Biochemist: The target is Stp, a serine/threonine phosphatase from Bacillota.

Target sequence: MKSFGMTDIGRKRKVNQDYLFFSDEPVGCFPNLYIVADGMGGHKAGDKASSYAVNRFVELARKETKELPFLVMERLLNEVNEEVYTLSCKEEQYSGMGTTFVAATVVDGIAYIMNIGDSRLYYFDEKIHQVTMDHSLVEELVRAGELDRAESRNHPQKNIITKAVGVAEDVQPDFFIVDMKENSRILLCSDGLSNMVDDEKLEEILSGEGTEEELAEKCIEEALFYGGLDNIAVVIAQNRNGR

The starting design is a 94-residue minibinder: SEREEEYKELMRKIDDKMNEFEKNGNVTDEELEKLYKEVLDFLESESNREELERYYKRFMKVRKKTDDREELKKILEQFFLLLRMVVDLVFRRQ

Co-folded model of the target and the binder:
Amino acid sequence: MKSFGMTDIGRKRKVNQDYLFFSDEPVGCFPNLYIVADGMGGHKAGDKASSYAVNRFVELARKETKELPFLVMERLLNEVNEEVYTLSCKEEQYSGMGTTFVAATVVDGIAYIMNIGDSRLYYFDEKIHQVTMDHSLVEELVRAGELDRAESRNHPQKNIITKAVGVAEDVQPDFFIVDMKENSRILLCSDGLSNMVDDEKLEEILSGEGTEEELAEKCIEEALFYGGLDNIAVVIAQNRNGR
Amino acid sequence: SEREEEYKELMRKIDDKMNEFEKNGNVTDEELEKLYKEVLDFLESESNREELERYYKRFMKVRKKTDDREELKKILEQFFLLLRMVVDLVFRRQ
């Protein structure tokens, strides 16, 4: 695996509430680990939620020796959720805080993906597609046949999420699996990218020549070009026969 | 090999139960427990068995608390997926 992660505050926001982690090196039982989190809540509560959730998850992960990394991911997310929820209940400054959490680990070319919220993971192999399914009001409406997917990007309530870390005692993330082709890519991102840059443009960027750093820079640049309305976080990882 | 045949049969059982659930919208606790125990028996590592037992207990707790039909459907689909991923990863590492 070869990766790069990058975040930008955007053109409109005064605080960056997005947080990320990326490692091509082992993190406990994970041979690699990639995470994007989009924090929500009053001014600094969302920044606390995303940074605490990611840092704590990684800290716990480093101590892990269990062999089934996706079951470890599920357990660790629930532990982190309890901690964020407890902080939100005990401290008035953190009341109502929460975060999205999208994570992946690639084991022998198989991406194991965990998601809660409306941050996303895309898979690219000549074509791009979204692997994760948003925990959002508009996604529920589209799946129910009540909203055309083409209209969802501009829907007035497009930013309403239905699940997040820290908002309830229990969390139920979604899991996905991708058999990654050689040289294919995964893109993890917050909605600051996906709300500004459509799938066709993301596909164009990921099909281009460049390092993961150069491609991540292009993603940030395009999001800023189309408005930069929110914080932007991206992690791009390529499946390479590693040495 | 005998281990490969166990893998294939167990994967087929998981897939068959997923398909039955998609068609009927129902699955009993007895059916879930039977499938879980077959996956548990497939695991040779006590450490792996402990992790699956912890997950299964949480899954059953969440299942019992969930009244919404669409949410329950998602929880069950994720359970079948996780069992499938467990069997596949354990087999691939042998």

Where does it sit?

Structural biologist: Its third and fourth helices cover a target helix bearing F70, L71, E74 and R75, the preceding loop around K66 to L68, and neighboring strands that include F175 and I177. The structures are all predictions, and every verdict on binding is computed from them, not measured. Each round compares binder substitutions with the parent, the best design so far.

Biochemist: What does E51D do in helix 3?

Structural biologist: It ranks far lower. E51 lies against the target's K66 and forms a salt bridge with R75. The shorter aspartate keeps that bridge, but approaches the target's negative E67, and the pose shifts. Binder residues S47, N48 and E50 lose polar links to K66 and E67, which may explain the drop.

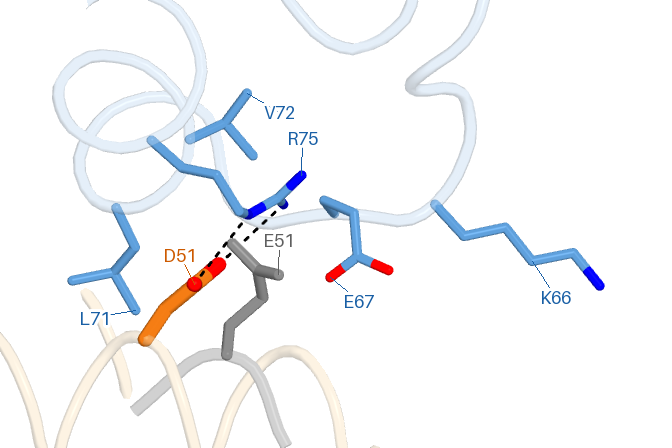
E51D near the target's K66, E67 and R75, with the old side chain gray, the new one orange and target residues blue. Here and below, any dashes link polar atoms that lie close in one sampled model; a bond that most other predictions lack is treated as absent in the text.

Biochemist: And E51D/K74H?

Structural biologist: Predicted affinity is lower. D51 pairs with the target's K66 and R75, and H74 hydrogen-bonds to the target's D174, where the lysine had no stable partner. However, binder S47 and E50 again lose their bonds to K66, and R54 loses one to the target's L71 backbone. Those losses seem to outweigh the gains.

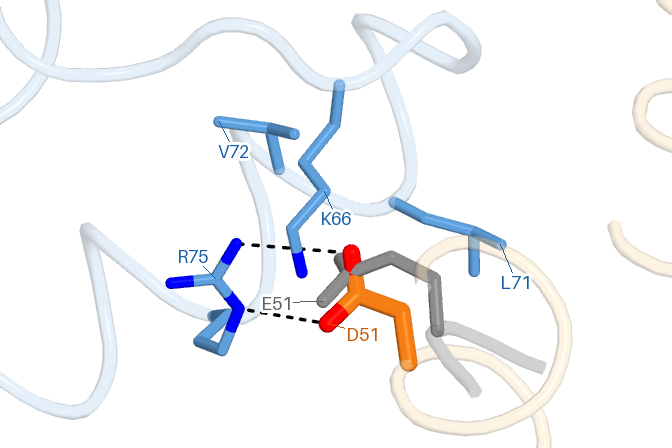
E51D with the target's K66, L71, V72 and R75.

Biochemist: What about R58V/R93L?

Structural biologist: This is expected to be a much weaker binder. In the parent, R58 bonds to the target's E74 and N78, and R93 to its E67 backbone. Neither hydrophobic replacement can make such bonds, but the variant cannot be placed reliably, so its contacts are unknown and neither substitution can be singled out.

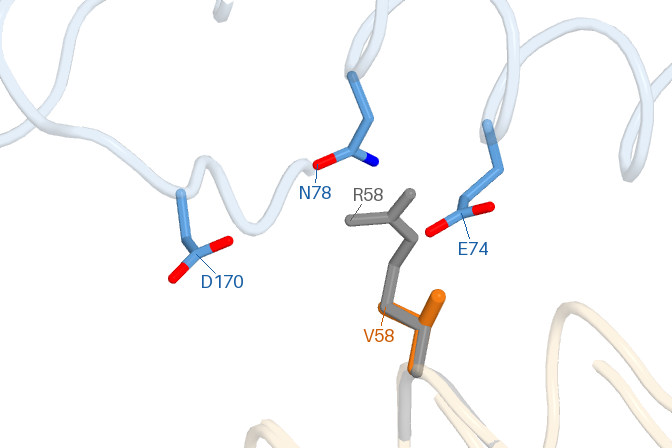
R58V laid onto the parent's pose, beside the target's E74, N78 and D170.

Biochemist: How does M85Q/L89F fare in helix 4?

Structural biologist: It ranks higher and becomes the parent. L89 touched the target's L68, P69 and F70; the larger phenylalanine leaves F70 but spreads across E67, L68, P69 and V107. Q85 keeps methionine's contacts with the target's F70 and I177, giving up Y112 and F175. The ring's broader coverage is a plausible cause, though the two substitutions are not separated.

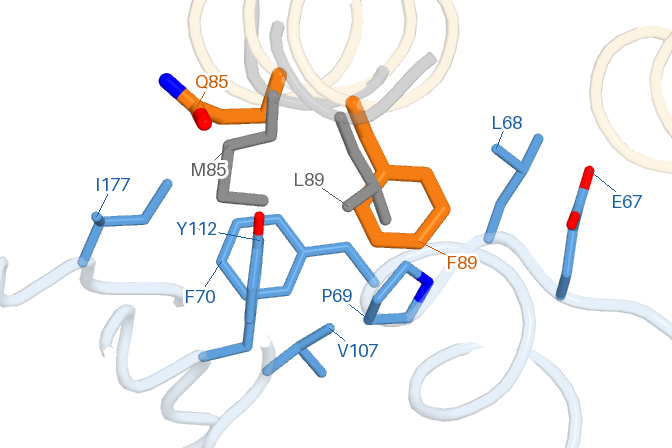
M85Q/L89F among target residues including L68, P69, F70, V107 and I177.

Biochemist: What happens with L52A/R58F?

Structural biologist: The predicted effect is negative. L52 rests on the target's L71, which alanine hardly reaches. F58 lies against the target's E74, N78 and D170 without arginine's salt bridge or hydrogen bond. Lost packing or a nonpolar ring on a polar patch could each be responsible.

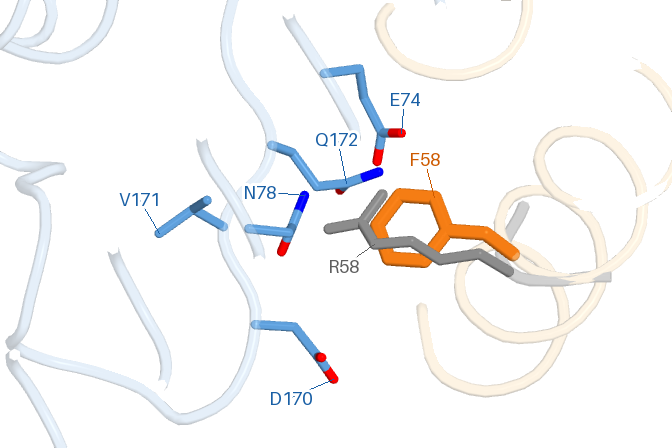
R58F near the target's E74, N78 and D170.

Biochemist: And Y55F?

Structural biologist: The ranking is essentially unchanged, so the parent stays. Both rings lie against the target's L71 and E74, suggesting that the tyrosine hydroxyl adds little.

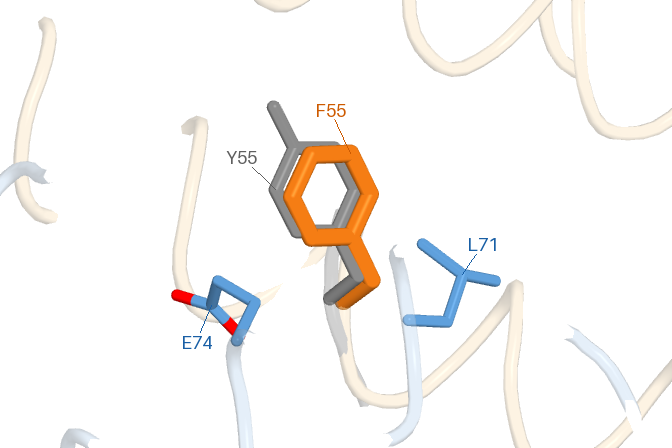
Y55F beside the target's L71 and E74.

Biochemist: What does E71Q do?

Structural biologist: Predicted affinity holds steady. The binder's E71 forms a salt bridge with the target's K163, while glutamine finds no lasting partner. The bridge appears dispensable, as ion pairs exposed to water often are.

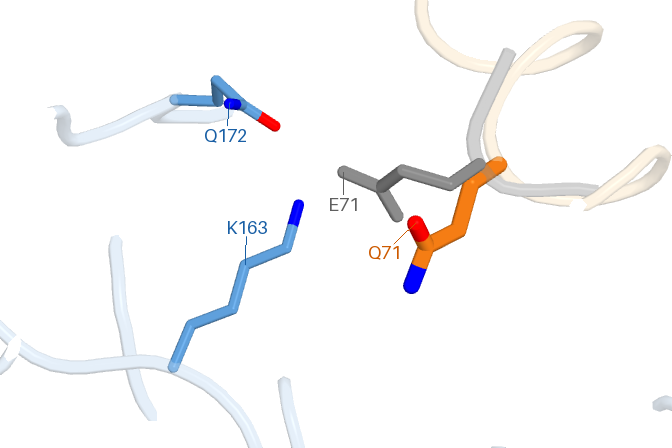
E71Q with the target's K163 and Q172.

Biochemist: What about I75Y?

Structural biologist: The predicted effect is neutral. The binder's I75 has no consistent contact, and tyrosine reaches the target's Q172. Touching a flexible polar side chain apparently earns too little to matter.

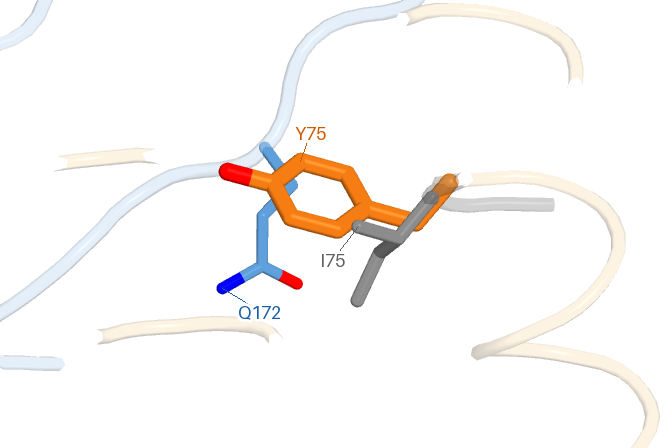
I75Y beside the target's Q172.

Biochemist: And V86T?

Structural biologist: It ranks level with the parent. Valine touches the target's L68 and L71, and the similarly shaped but more polar threonine retains only L68. The position seems to tolerate that loss.

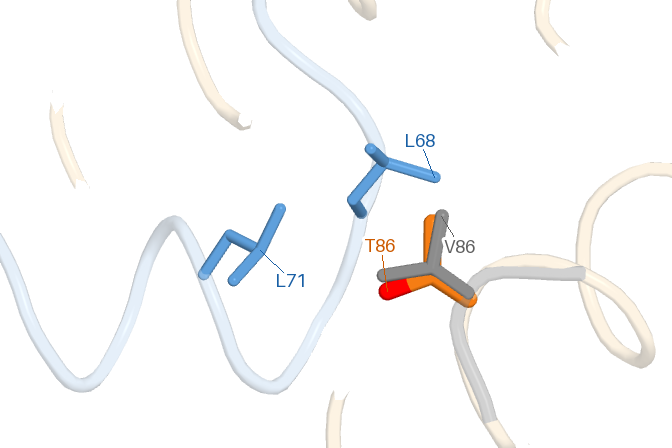
V86T with the target's L68 and L71.

Biochemist: How does R58Q fare?

Structural biologist: Predicted affinity is about the same. Glutamine gives up the bonds to the target's E74 and N78 and only grazes E74 and D170, while binder S47 picks up a hydrogen bond to the target's K66. So the loss of arginine's bonds probably does not, by itself, explain the earlier drops involving position 58.

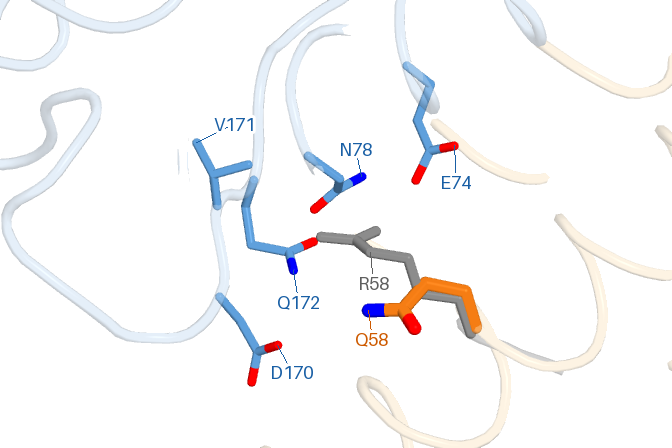
R58Q near the target's E74, N78 and D170.

Biochemist: What comes of L52M/L82M?

Structural biologist: It ranks neither higher nor lower. M52 still meets the target's L71, and M82 keeps leucine's contacts with the target's F70 and F175 while adding L71. Binder V86 and F89 lose a little packing. Flexible, nonpolar methionine seems an adequate stand-in, but is not carried forward.

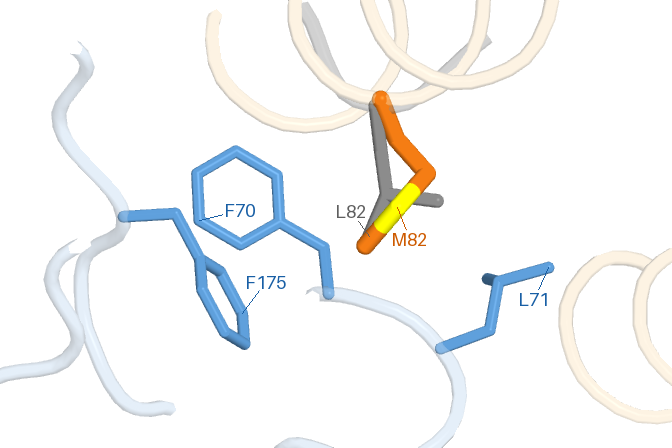
L82M against the target's F70, L71 and F175.

Biochemist: And E71Y?

Structural biologist: It ranks worse. Tyrosine trades the salt bridge to the target's K163 for contact with Q172, and binder L82 loses touch with the target's F175. Since glutamine shed the same bridge harmlessly, the likelier problem is a bulky ring disturbing nearby packing.

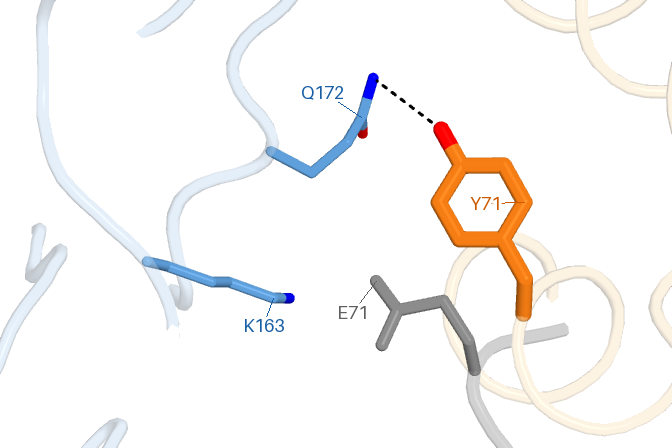
E71Y with the target's K163 and Q172.

Biochemist: What does S47D/E51D do?

Structural biologist: There is no clear change in predicted affinity. D47, like serine, only brushes the target's K66. D51 retains contact with the target's K66 and L71 and the bridge to R75, and avoids the like charge of E64. The contacts do not settle why aspartate is tolerated now; both the parent and the accompanying substitution differ from before.

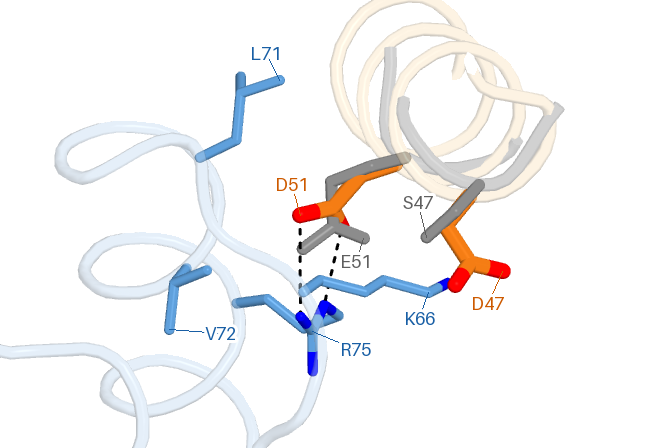
S47D/E51D near the target's K66, L71 and R75.

Biochemist: What about L81F?

Structural biologist: This is expected to be a stronger binder, and it becomes the parent. Leucine touches only the target's F175, whereas phenylalanine reaches F70, F175, F176 and I177. Binder Q78 moves its hydrogen bond from the target's F175 backbone to that of P173. The gain most likely comes from a larger ring covering a hydrophobic, aromatic patch.

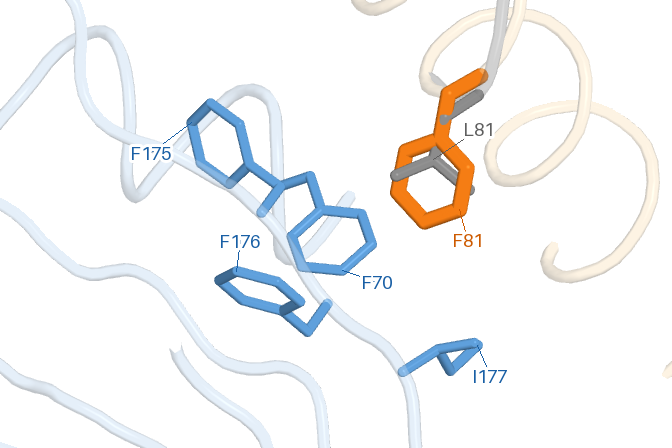
L81F with the target's F70, F175, F176 and I177.

Biochemist: And Y55V?

Structural biologist: Predicted affinity is lower. Valine still touches the target's L71 and E74, but binder N48 and R54 lose their hydrogen bonds to the target's E67 and L71 backbone, respectively, even as helix 4 gains contacts. Since phenylalanine was tolerated, a ring's bulk may help seat helix 3.

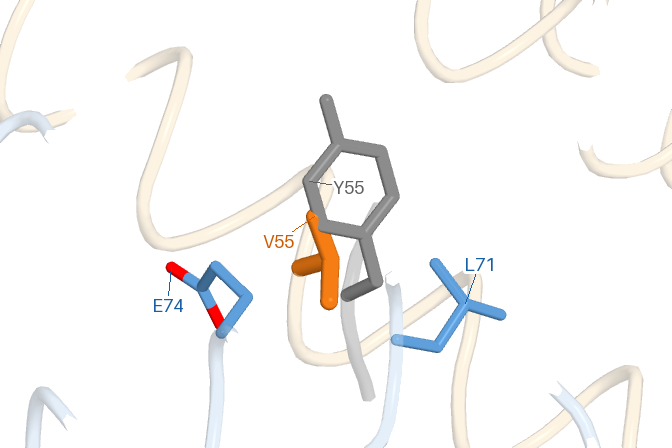
Y55V beside the target's L71 and E74.

Biochemist: How does S47E/E51D compare?

Structural biologist: It ranks on a par with the parent. Serine skims the target's K66, and the longer E47 only skims T65 and K66. D51 again preserves glutamate's bridge to the target's R75 and its contacts with K66 and L71, so little changes at the interface.

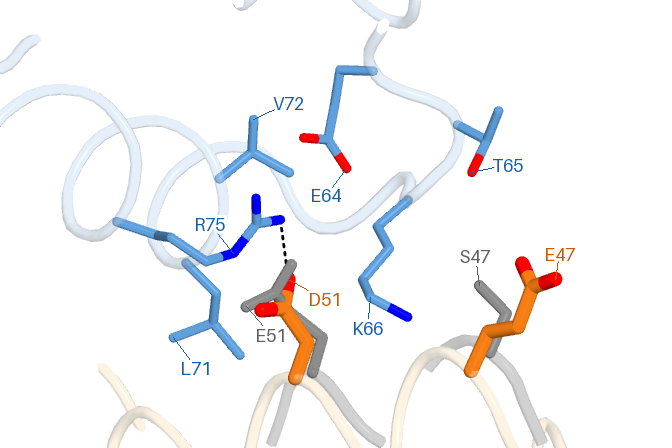
S47E/E51D near the target's E64, T65, K66 and R75.

Biochemist: What happens with F81R?

Structural biologist: It ranks lower. Arginine loses the ring's contacts with the target's F70 and I177 and scarcely meets F175 and F176. A new salt bridge from binder K74 to the target's E140 does not make up the difference. A charged side chain seems a poor match for this nonpolar patch.

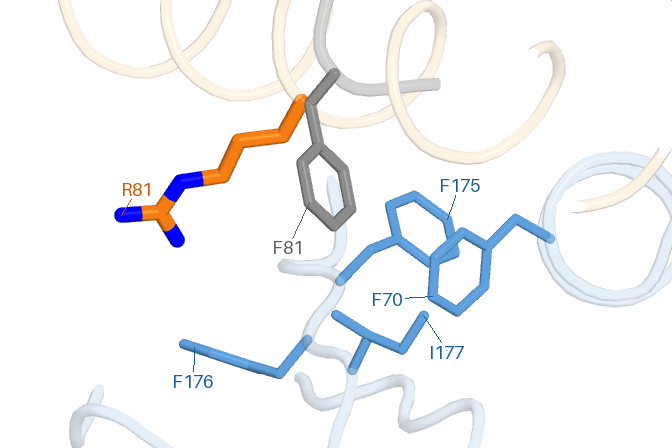
F81R with the target's F70, F175, F176 and I177.

Biochemist: Which design is best overall?

Structural biologist: The one carrying L81F/M85Q/L89F. It ranks far higher than the start, and its interface is predicted with confidence.

Final sequence: SEREEEYKELMRKIDDKMNEFEKNGNVTDEELEKLYKEVLDFLESESNREELERYYKRFMKVRKKTDDREELKKILEQFFFLLRQVVDFVFRRQ

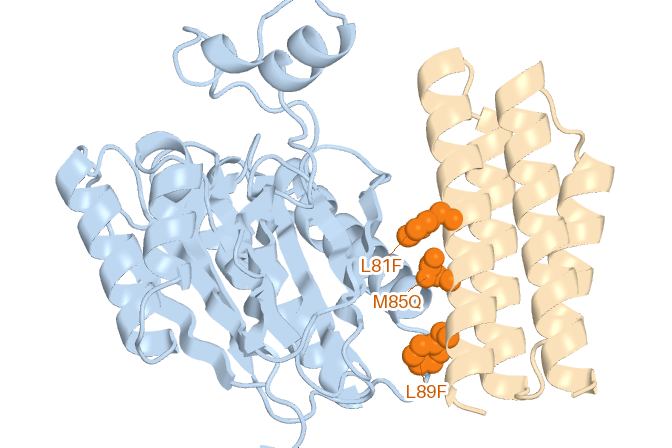
The final complex, with the target pale blue, the binder pale orange and side chains that differ from the start as orange spheres.

Biochemist: So what does this target want from a binder?

Structural biologist: The predictions favor broad hydrophobic contact from helix 4. The clearest case is phenylalanine at binder position 81, against the target's F70 and F175 to I177, with leucine or methionine beside it at 82. They also favor F89 over the target's L68, P69 and V107, although that evidence comes only in combination with Q85.

On helix 3, they favor an aromatic ring at 55 and a leucine or methionine at 52, both against the target's L71. An acid at 51 pairs with the target's R75; glutamate is the safer choice, since aspartate's effect depends on context. The salt bridges from binder R58 and E71 can each be given up for glutamine at no clear predicted cost.

The predictions argue against arginine at 81, valine at 55 and tyrosine at 71. Hydrophobic residues at 58, facing the target's polar E74 and N78, also deserve caution, though they appear only alongside other substitutions.